# Design review of a minibinder against a YgiT-type zinc finger protein

The starting design was an 84-residue minibinder that sat with its third helix against a target helix and its third strand paired with a target strand. The target was a YgiT-type zinc finger protein from an Anaerolineales bacterium, or possibly one domain of it. All structures and outcomes here were computed with a structural model and remain unverified by measurement.

Target sequence: MKDERDICPTCGSEMTDKIIDYSDWNDGHLLVVRDVPVRECQAGGHRFFSARVARALERLFELDRQRKLEPIETMEVPVVKLELVA

Starting design: GKIIKVTFYQYKDGFEFDEEQLKELSKSPDEQYLKVAKILKEGEKNKLTGKEVFSKILDVAEKYDAYIEIEKNGKINVIFKESN

Predicted complex (target, then binder):
């Protein structure tokens, strides 16, 4: 039985297990999901989900769109406008 | 090993994929790619939502221990590892 090493499919560097905060825009607001397990490559920081984790994330984002998600906390996020100098 | 990335786009009311990629998947000797091809073909024929197609593809990804990369604008990459 051969040992299998996880190598990043994008950059070829070794990957490790990490727990991250995953955030994305959802239905006009920012949703932050804590404690998301990922495989992250050492050199490039590329992040990959297992199928099980990806499914769980999709469920959370869908619940949020339905207004059925009860947040554990909220964050203050500064919002600014880009000003282009003429 | 050989790693193959399958890309599709998930939209609110549907999904999109590269037809040339679908042709290559349909010709594969490997069942994981044939299964994805079947899901994409049947999803398009039956007018499934992007959510429904993604759910079916995640079943294949889980069975074959594939990686999922979620990008902006609904772009999803499914990355299969070569089994030997």
């Amino acid at each position: 039985m051969k040992d299998e090493r996880d190598i990043c499919p994008t950059c070829g560097s070794e990957m490790t297990d990490k727990i991250i905060d995953y955030s994305d825009w959802n239905d006009g607001h920012l949703l932050v999901v804590r404690d998301v397990p990922v495989r992250e490559c050492q050199a490039g920081g590329h992040r990959f989900f297992s199928a099980r984790v990806a499914r769980a994330l999709e469920r959370l984002f869908e619940l949020d769109r339905q207004r059925k998600l009860e947040p554990i906390e909220t964050m203050e996020v500064p919002v600014v406008k880009l000003e282009l100098v003429a | 090993g050989k790693i193959i990335k399958v890309t599709f786009y998930q939209y609110k009311d549907g999904f999109e994929f590269d037809e040339e990629q679908l042709k290559e998947l349909s010709k594969s000797p490997d069942e994981q790619y044939l299964k994805v091809a079947k899901i994409l073909k049947e999803g398009e024929k039956n007018k499934l939502t992007g959510k429904e197609v993604f759910s079916k593809i995640l079943d294949v990804a889980e069975k074959y221990d594939a990686y999922i990369e979620i990008e902006k604008n609904g772009k999803i990459n499914v990355i299969f590892k070569e089994s030997n």

On the binder's helix, Leu58 rested on target Ala51, Ala54 and Arg55, and Phe54 lay against target Glu58. Binder Ser55 hydrogen-bonded to target Arg55, while binder Asp59 and Glu62 formed salt bridges with target Arg55 and Arg52, respectively.

On the binder's strand, Ile68 made a backbone hydrogen bond with target Phe49 and, with Ile70, packed against that residue. Binder Tyr67 and Glu69, joined by Ile79 from the fourth strand, gathered around target Phe48.

## The third helix and the adjoining sheet

The first mutant put tryptophan in place of Ala61 and methionine in place of Glu69. According to the structural model, the pair greatly decreased binding. Ala61 had only grazed target Ala51, and Glu69 had lain on target Phe48; afterward, the binder could not be placed reliably. The bulky indole may have crowded the interface, but neither edit was tested alone.

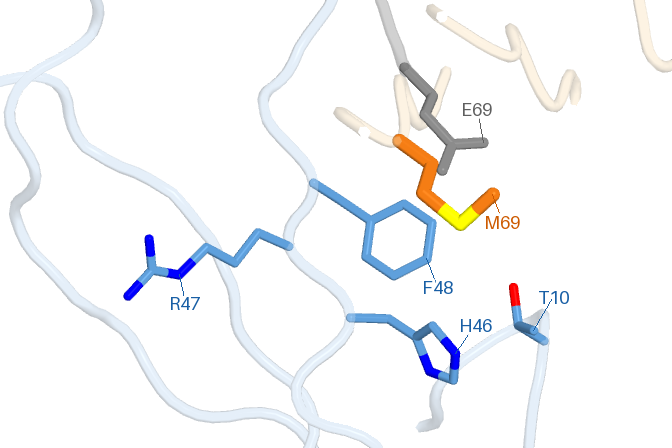
Methionine (orange) in place of Glu69 (gray), with target Thr10, His46, Arg47 and Phe48 in blue. Only one of the repeated predictions is pictured each time, with dashes for its possible hydrogen bonds; some don't hold up in repeat predictions, and the text doesn't count them.

The mutant with valine in place of Ile3 was expected to bind about as well as the incumbent, still the starting design. This loop residue had brushed target Pro9, and the shorter valine made no lasting contact, so there was apparently little to lose.

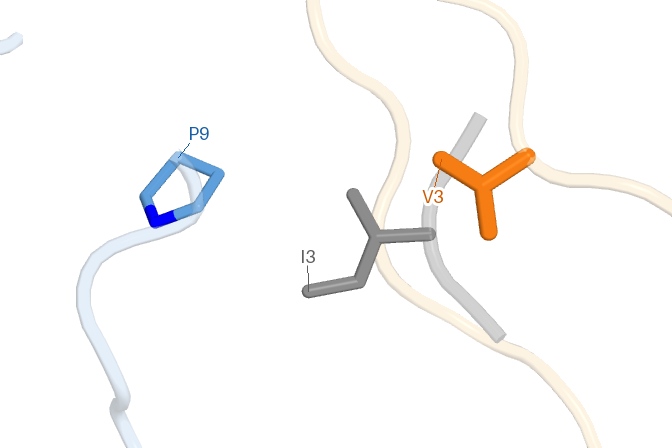
Valine in place of Ile3, with target Pro9.

Glutamate in place of Asp59 was a predicted impairment to binding. The charge was conserved, yet the salt bridge to target Arg55 disappeared, as did the hydrogen bond from binder Ser55. Binder Glu62 paired with the arginine instead. The extra methylene probably put the carboxylate out of position.

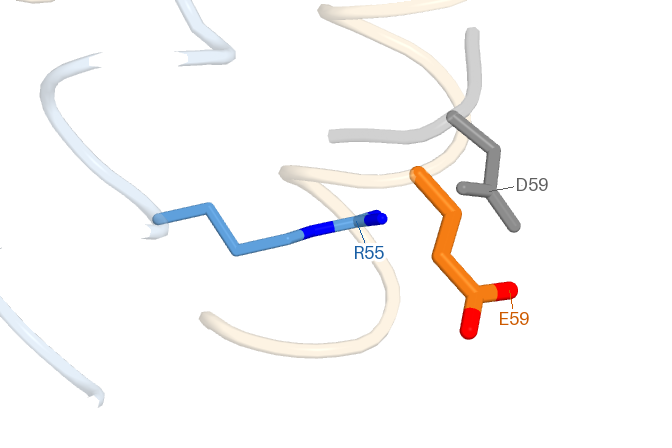
Glutamate in place of Asp59, with target Arg55.

Our model suggested that valine in place of Ile70 hindered recognition of the target. Both side chains packed against target Phe49 from the third strand, so the contacts did not explain the decline. Valine may simply have covered less of the ring.

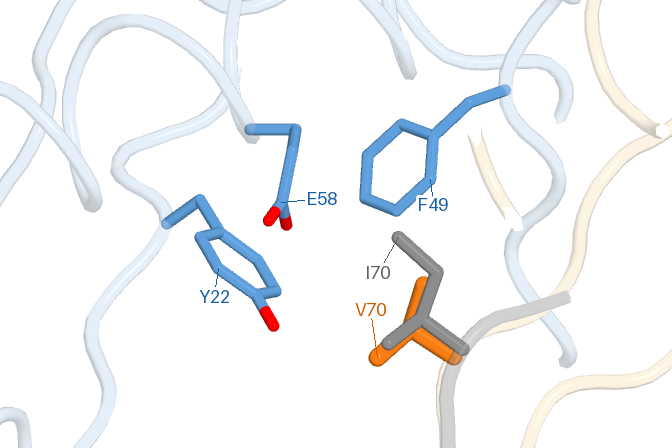
Valine in place of Ile70, with target Tyr22, Phe49 and Glu58.

Tyrosine in place of Ala66 made predicted binding much weaker. The alanine, on the third strand, had lightly touched target Phe49 and Ala51, and the mutant had no dependable bound arrangement. That light touch may have marked a space too tight for a ring.

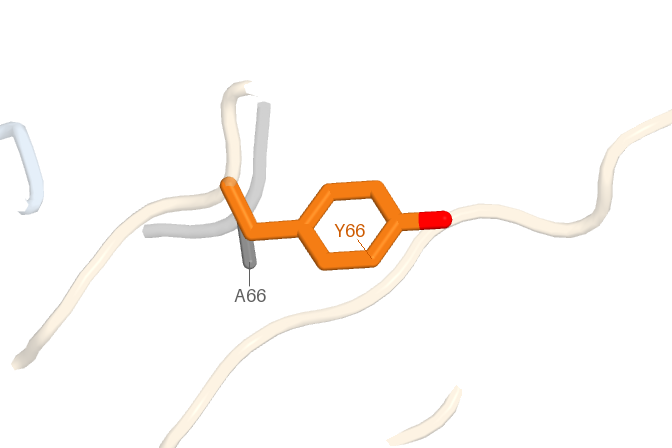
Tyrosine in place of Ala66, with no target residue near enough to draw.

According to the structural model, tryptophan in place of Asp59 decreased binding. The uncharged indole merely skimmed target Arg55. As with glutamate, the original salt bridge and the Ser55 hydrogen bond were lost while binder Glu62 engaged the arginine, an exchange that again appeared insufficient.

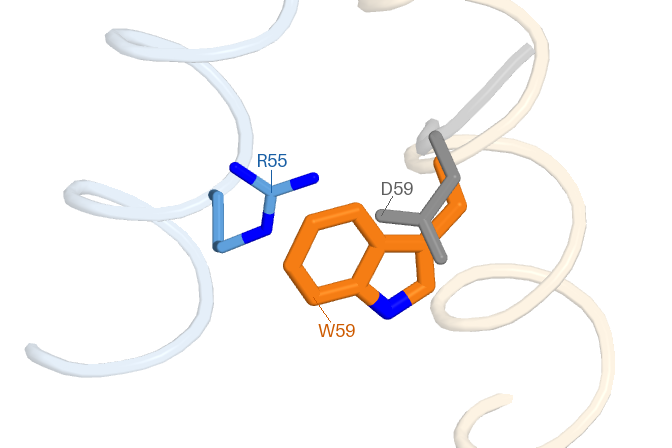
Tryptophan in place of Asp59, with target Arg55.

With phenylalanine in place of Tyr67, the binder was expected to hold the target about as well as the incumbent. The ring stayed on target Met15 and Phe48, leaving Arg39 and meeting Arg5 and Pro9. The hydroxyl seemed dispensable on this largely nonpolar patch, and the edit was not kept.

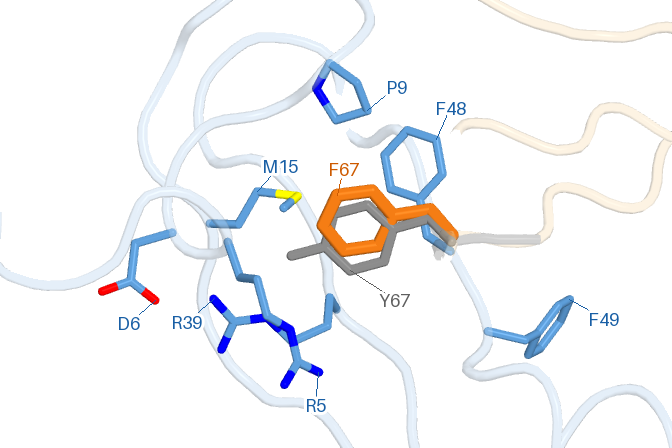
Phenylalanine in place of Tyr67, with target residues including Arg5, Pro9, Met15, Arg39 and Phe48.

## Around target Ala51

Aspartate in place of Leu58 was a probable impairment, and a severe one. Leucine had covered target Ala51, Ala54 and Arg55, whereas the mutant found no convincing position on the target. Even with an arginine nearby, burying a carboxylate against alanine methyl groups would be expected to sacrifice both hydration and hydrophobic packing.

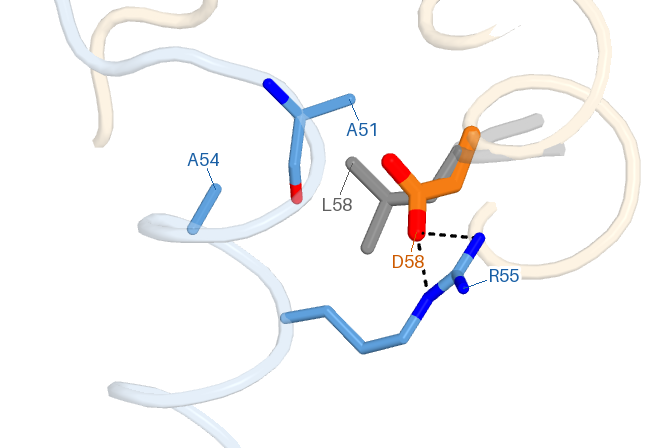
Aspartate in place of Leu58, with target Ala51, Ala54 and Arg55.

Our model suggested that isoleucine in place of Ala61 greatly hindered recognition. Isoleucine packed against target Ala51, which alanine had scarcely reached, but binder Leu58 lost its own contact there. Binder Tyr67 also left target Met15, and the polar bonds to target Arg55 rearranged. The added bulk seemed to shift how the whole binder sat.

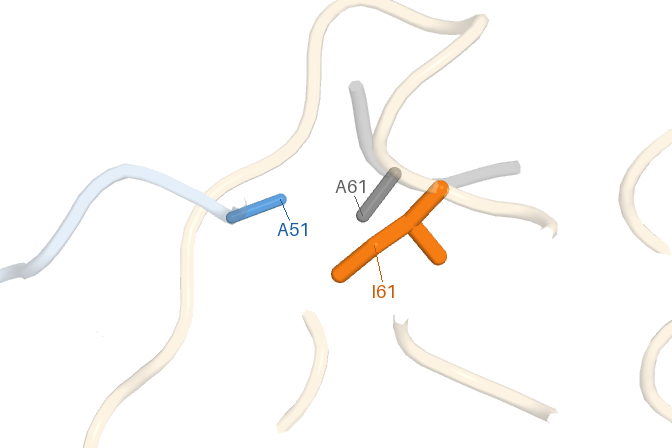
Isoleucine in place of Ala61, with target Ala51.

Valine in place of Ala66 made computed binding far weaker. It remained in marginal contact with target Phe49 and Ala51 and now brushed Ser50, while binder Tyr67 traded target Arg39 for Pro9. These modest changes did not account for so large a loss, although the tyrosine and valine results together suggested a strict size limit.

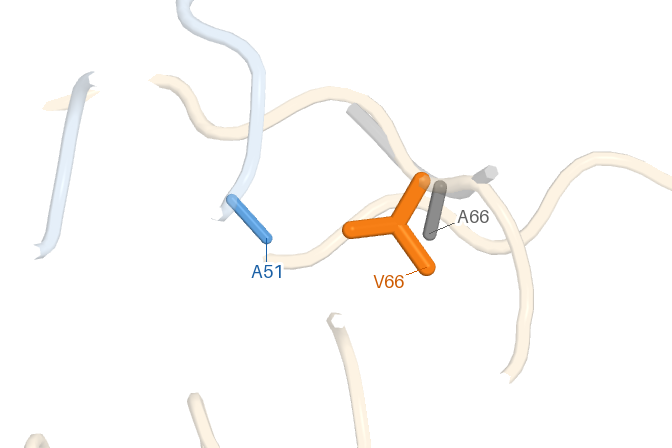
Valine in place of Ala66, with target Ala51.

## The flanks at target Pro9 and Glu58

According to the structural model, methionine in place of Ile79 left binding essentially unaffected. It lay against target Pro9 and Phe48 as isoleucine had, suggesting that this spot accepted either a branched or a flexible hydrophobic side chain. The starting design remained the incumbent.

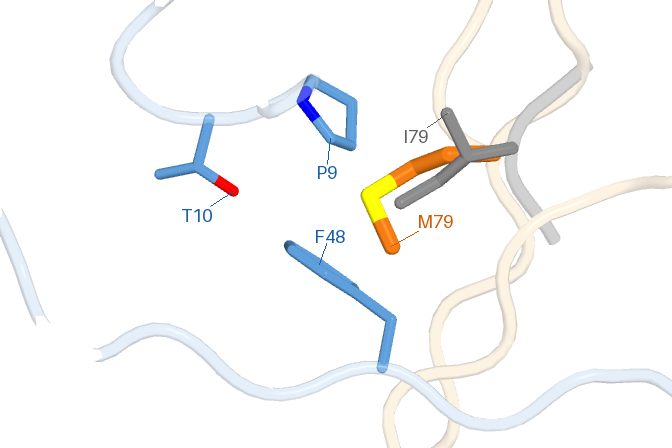
Methionine in place of Ile79, with target Pro9, Thr10 and Phe48.

The mutant with tyrosine in place of Phe54 was predicted to bind more avidly than the incumbent. Both rings rested on target Glu58 and no new hydrogen bond appeared, so the contacts left the gain unexplained. A hydroxyl may have better suited the polar surroundings of the glutamate. This mutant became the incumbent.

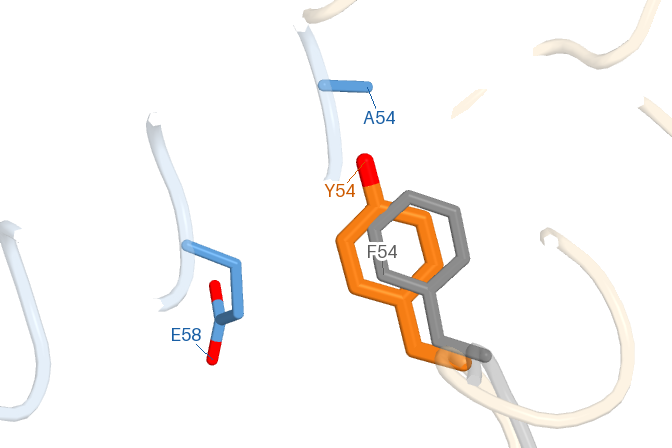
Tyrosine in place of Phe54, with target Ala54 and Glu58.

Arginine in place of Lys51 was a probable wash. On the third helix, lysine had hardly reached target Glu62; arginine packed against it but formed no salt bridge. The closer contact apparently added little, and the edit was dropped.

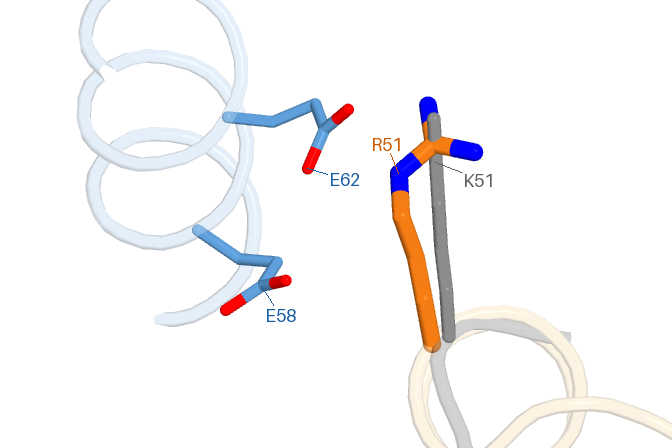
Arginine in place of Lys51, with target Glu58 and Glu62.

The next mutant combined tyrosine in place of Ile3 with valine in place of Ile57. Our model suggested that the pair did not appreciably affect recognition. In this incumbent Ile3 packed against target Pro9, and tyrosine kept that contact while hydrogen-bonding to the backbone of target Ile7. Binder position 57 had no persistent target contact before or after. Neither edit was retained.

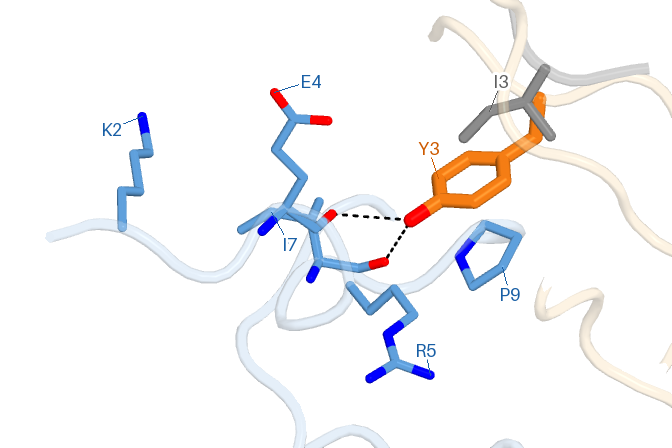
Tyrosine in place of Ile3, with target Lys2, Glu4, Arg5, Ile7 and Pro9.

On its own, tyrosine in place of Ile3 made predicted binding no different. The ring again took over the contact with target Pro9, this time without the bond to Ile7. It therefore seemed unlikely that the preceding pair had hidden a gain behind an offsetting loss.

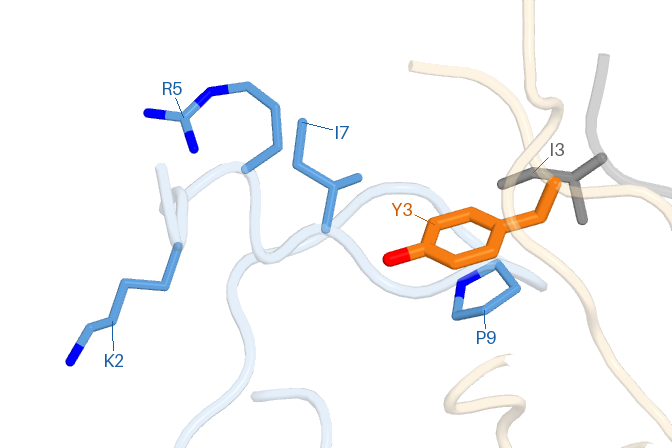
Tyrosine in place of Ile3 as a single edit, with target Lys2, Arg5, Ile7 and Pro9.

## The target's Met15 patch, acidic helix face and N-terminus

Phenylalanine in place of Tyr67 was tried again, now alongside Tyr54, and according to the structural model it left binding about the same. The incumbent's hydrogen bond from Tyr67 to target Asp6 vanished, and packing moved from target Arg39 to Arg5. Contact with target Met15 and Phe48 survived and presumably mattered more.

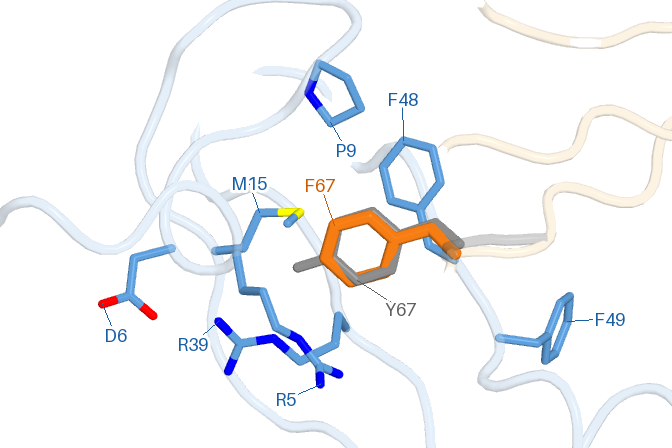
Phenylalanine in place of Tyr67, with target residues including Arg5, Asp6, Met15, Arg39 and Phe48.

The mutant with valine in place of Lys51 was predicted to bind about as well as the incumbent. A glancing contact with target Glu62 gave way to one with target Glu58. Since lysine, arginine and valine fared alike, positive charge here appeared unimportant, and lysine stayed.

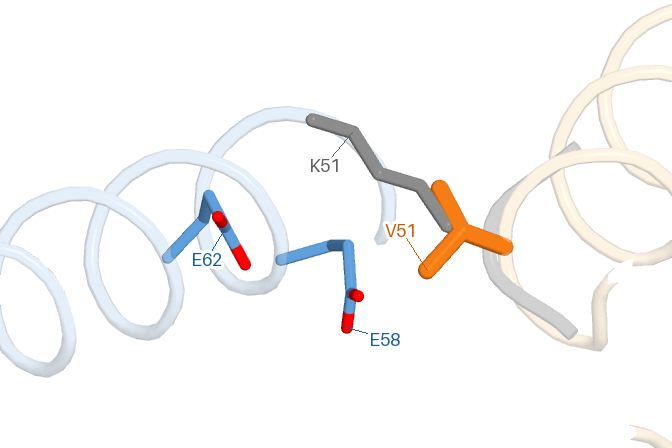
Valine in place of Lys51, with target Glu58 and Glu62.

Arginine in place of Gln10, together with methionine in place of Tyr67, was a probable improvement. From the binder's first strand, arginine turned a hydrogen bond with target Glu58 into a salt bridge. Methionine gave up target Asp6 and Arg39 but lay across target Pro9, Met15 and Phe48, and binder Lys81 gained contact with target Glu4. Charge pairing, a flexible fit to the nonpolar patch, or both could have been responsible. Both edits passed into the new incumbent.

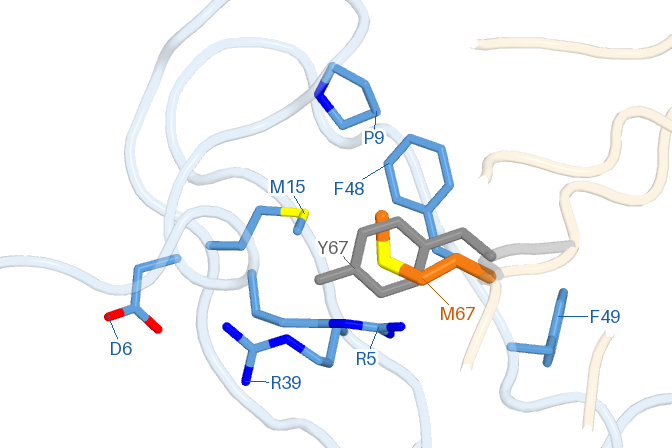
Methionine in place of Tyr67, with target residues including Asp6, Pro9, Met15, Arg39 and Phe48.

Another mutant put asparagine in place of Arg10 and proline in place of Glu82. Our model suggested that the pair hindered recognition. The short, neutral asparagine lost the salt bridge to target Glu58. In the binder's terminal loop, proline removed a negative charge near target Glu4, but the backbone hydrogen bond to that residue went too, as did the packing by binder Lys81. Either edit could have caused the decline, and neither was kept.

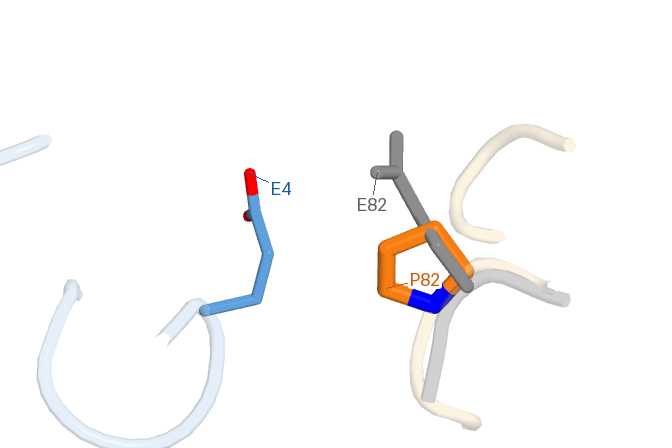
Proline in place of Glu82, with target Glu4.

## The interface as a whole

The best design overall carried tyrosine in place of Phe54, arginine in place of Gln10 and methionine in place of Tyr67. It was predicted to bind better than the starting design, and its interface was modelled with confidence.

Final design: GKIIKVTFYRYKDGFEFDEEQLKELSKSPDEQYLKVAKILKEGEKNKLTGKEVYSKILDVAEKYDAMIEIEKNGKINVIFKESN

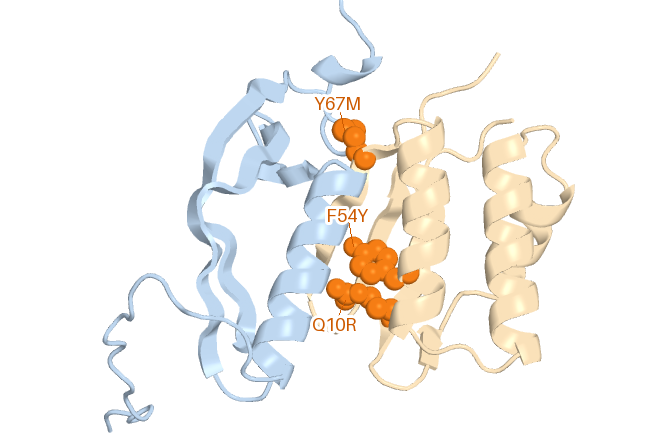
The final complex, with the target pale blue, the binder pale orange and the side chains that differ from the start as orange spheres.

The predictions favored a hydrophobic center: binder Leu58 on target Ala51 and Ala54, Ile68 paired through its backbone with target Phe49, and isoleucine over valine at position 70. The target's Pro9, Met15 and Phe48 patch was more accommodating, accepting tyrosine, phenylalanine or methionine at binder position 67 and isoleucine or methionine at 79.

Around that center, they favored binder Asp59, with Ser55 alongside, facing target Arg55, and binder Tyr54 against target Glu58. The best design also met Glu58 with Arg10, although its benefit was never separated from that of Met67. Binder positions 3 and 51 tolerated every replacement tried without a predicted gain.

The predictions argued against a carboxylate at binder position 58, a longer or bulkier residue at 59, and enlargement of Ala61 or Ala66. Those alanines made little contact with the target, yet every mutant that enlarged either was predicted to bind far worse.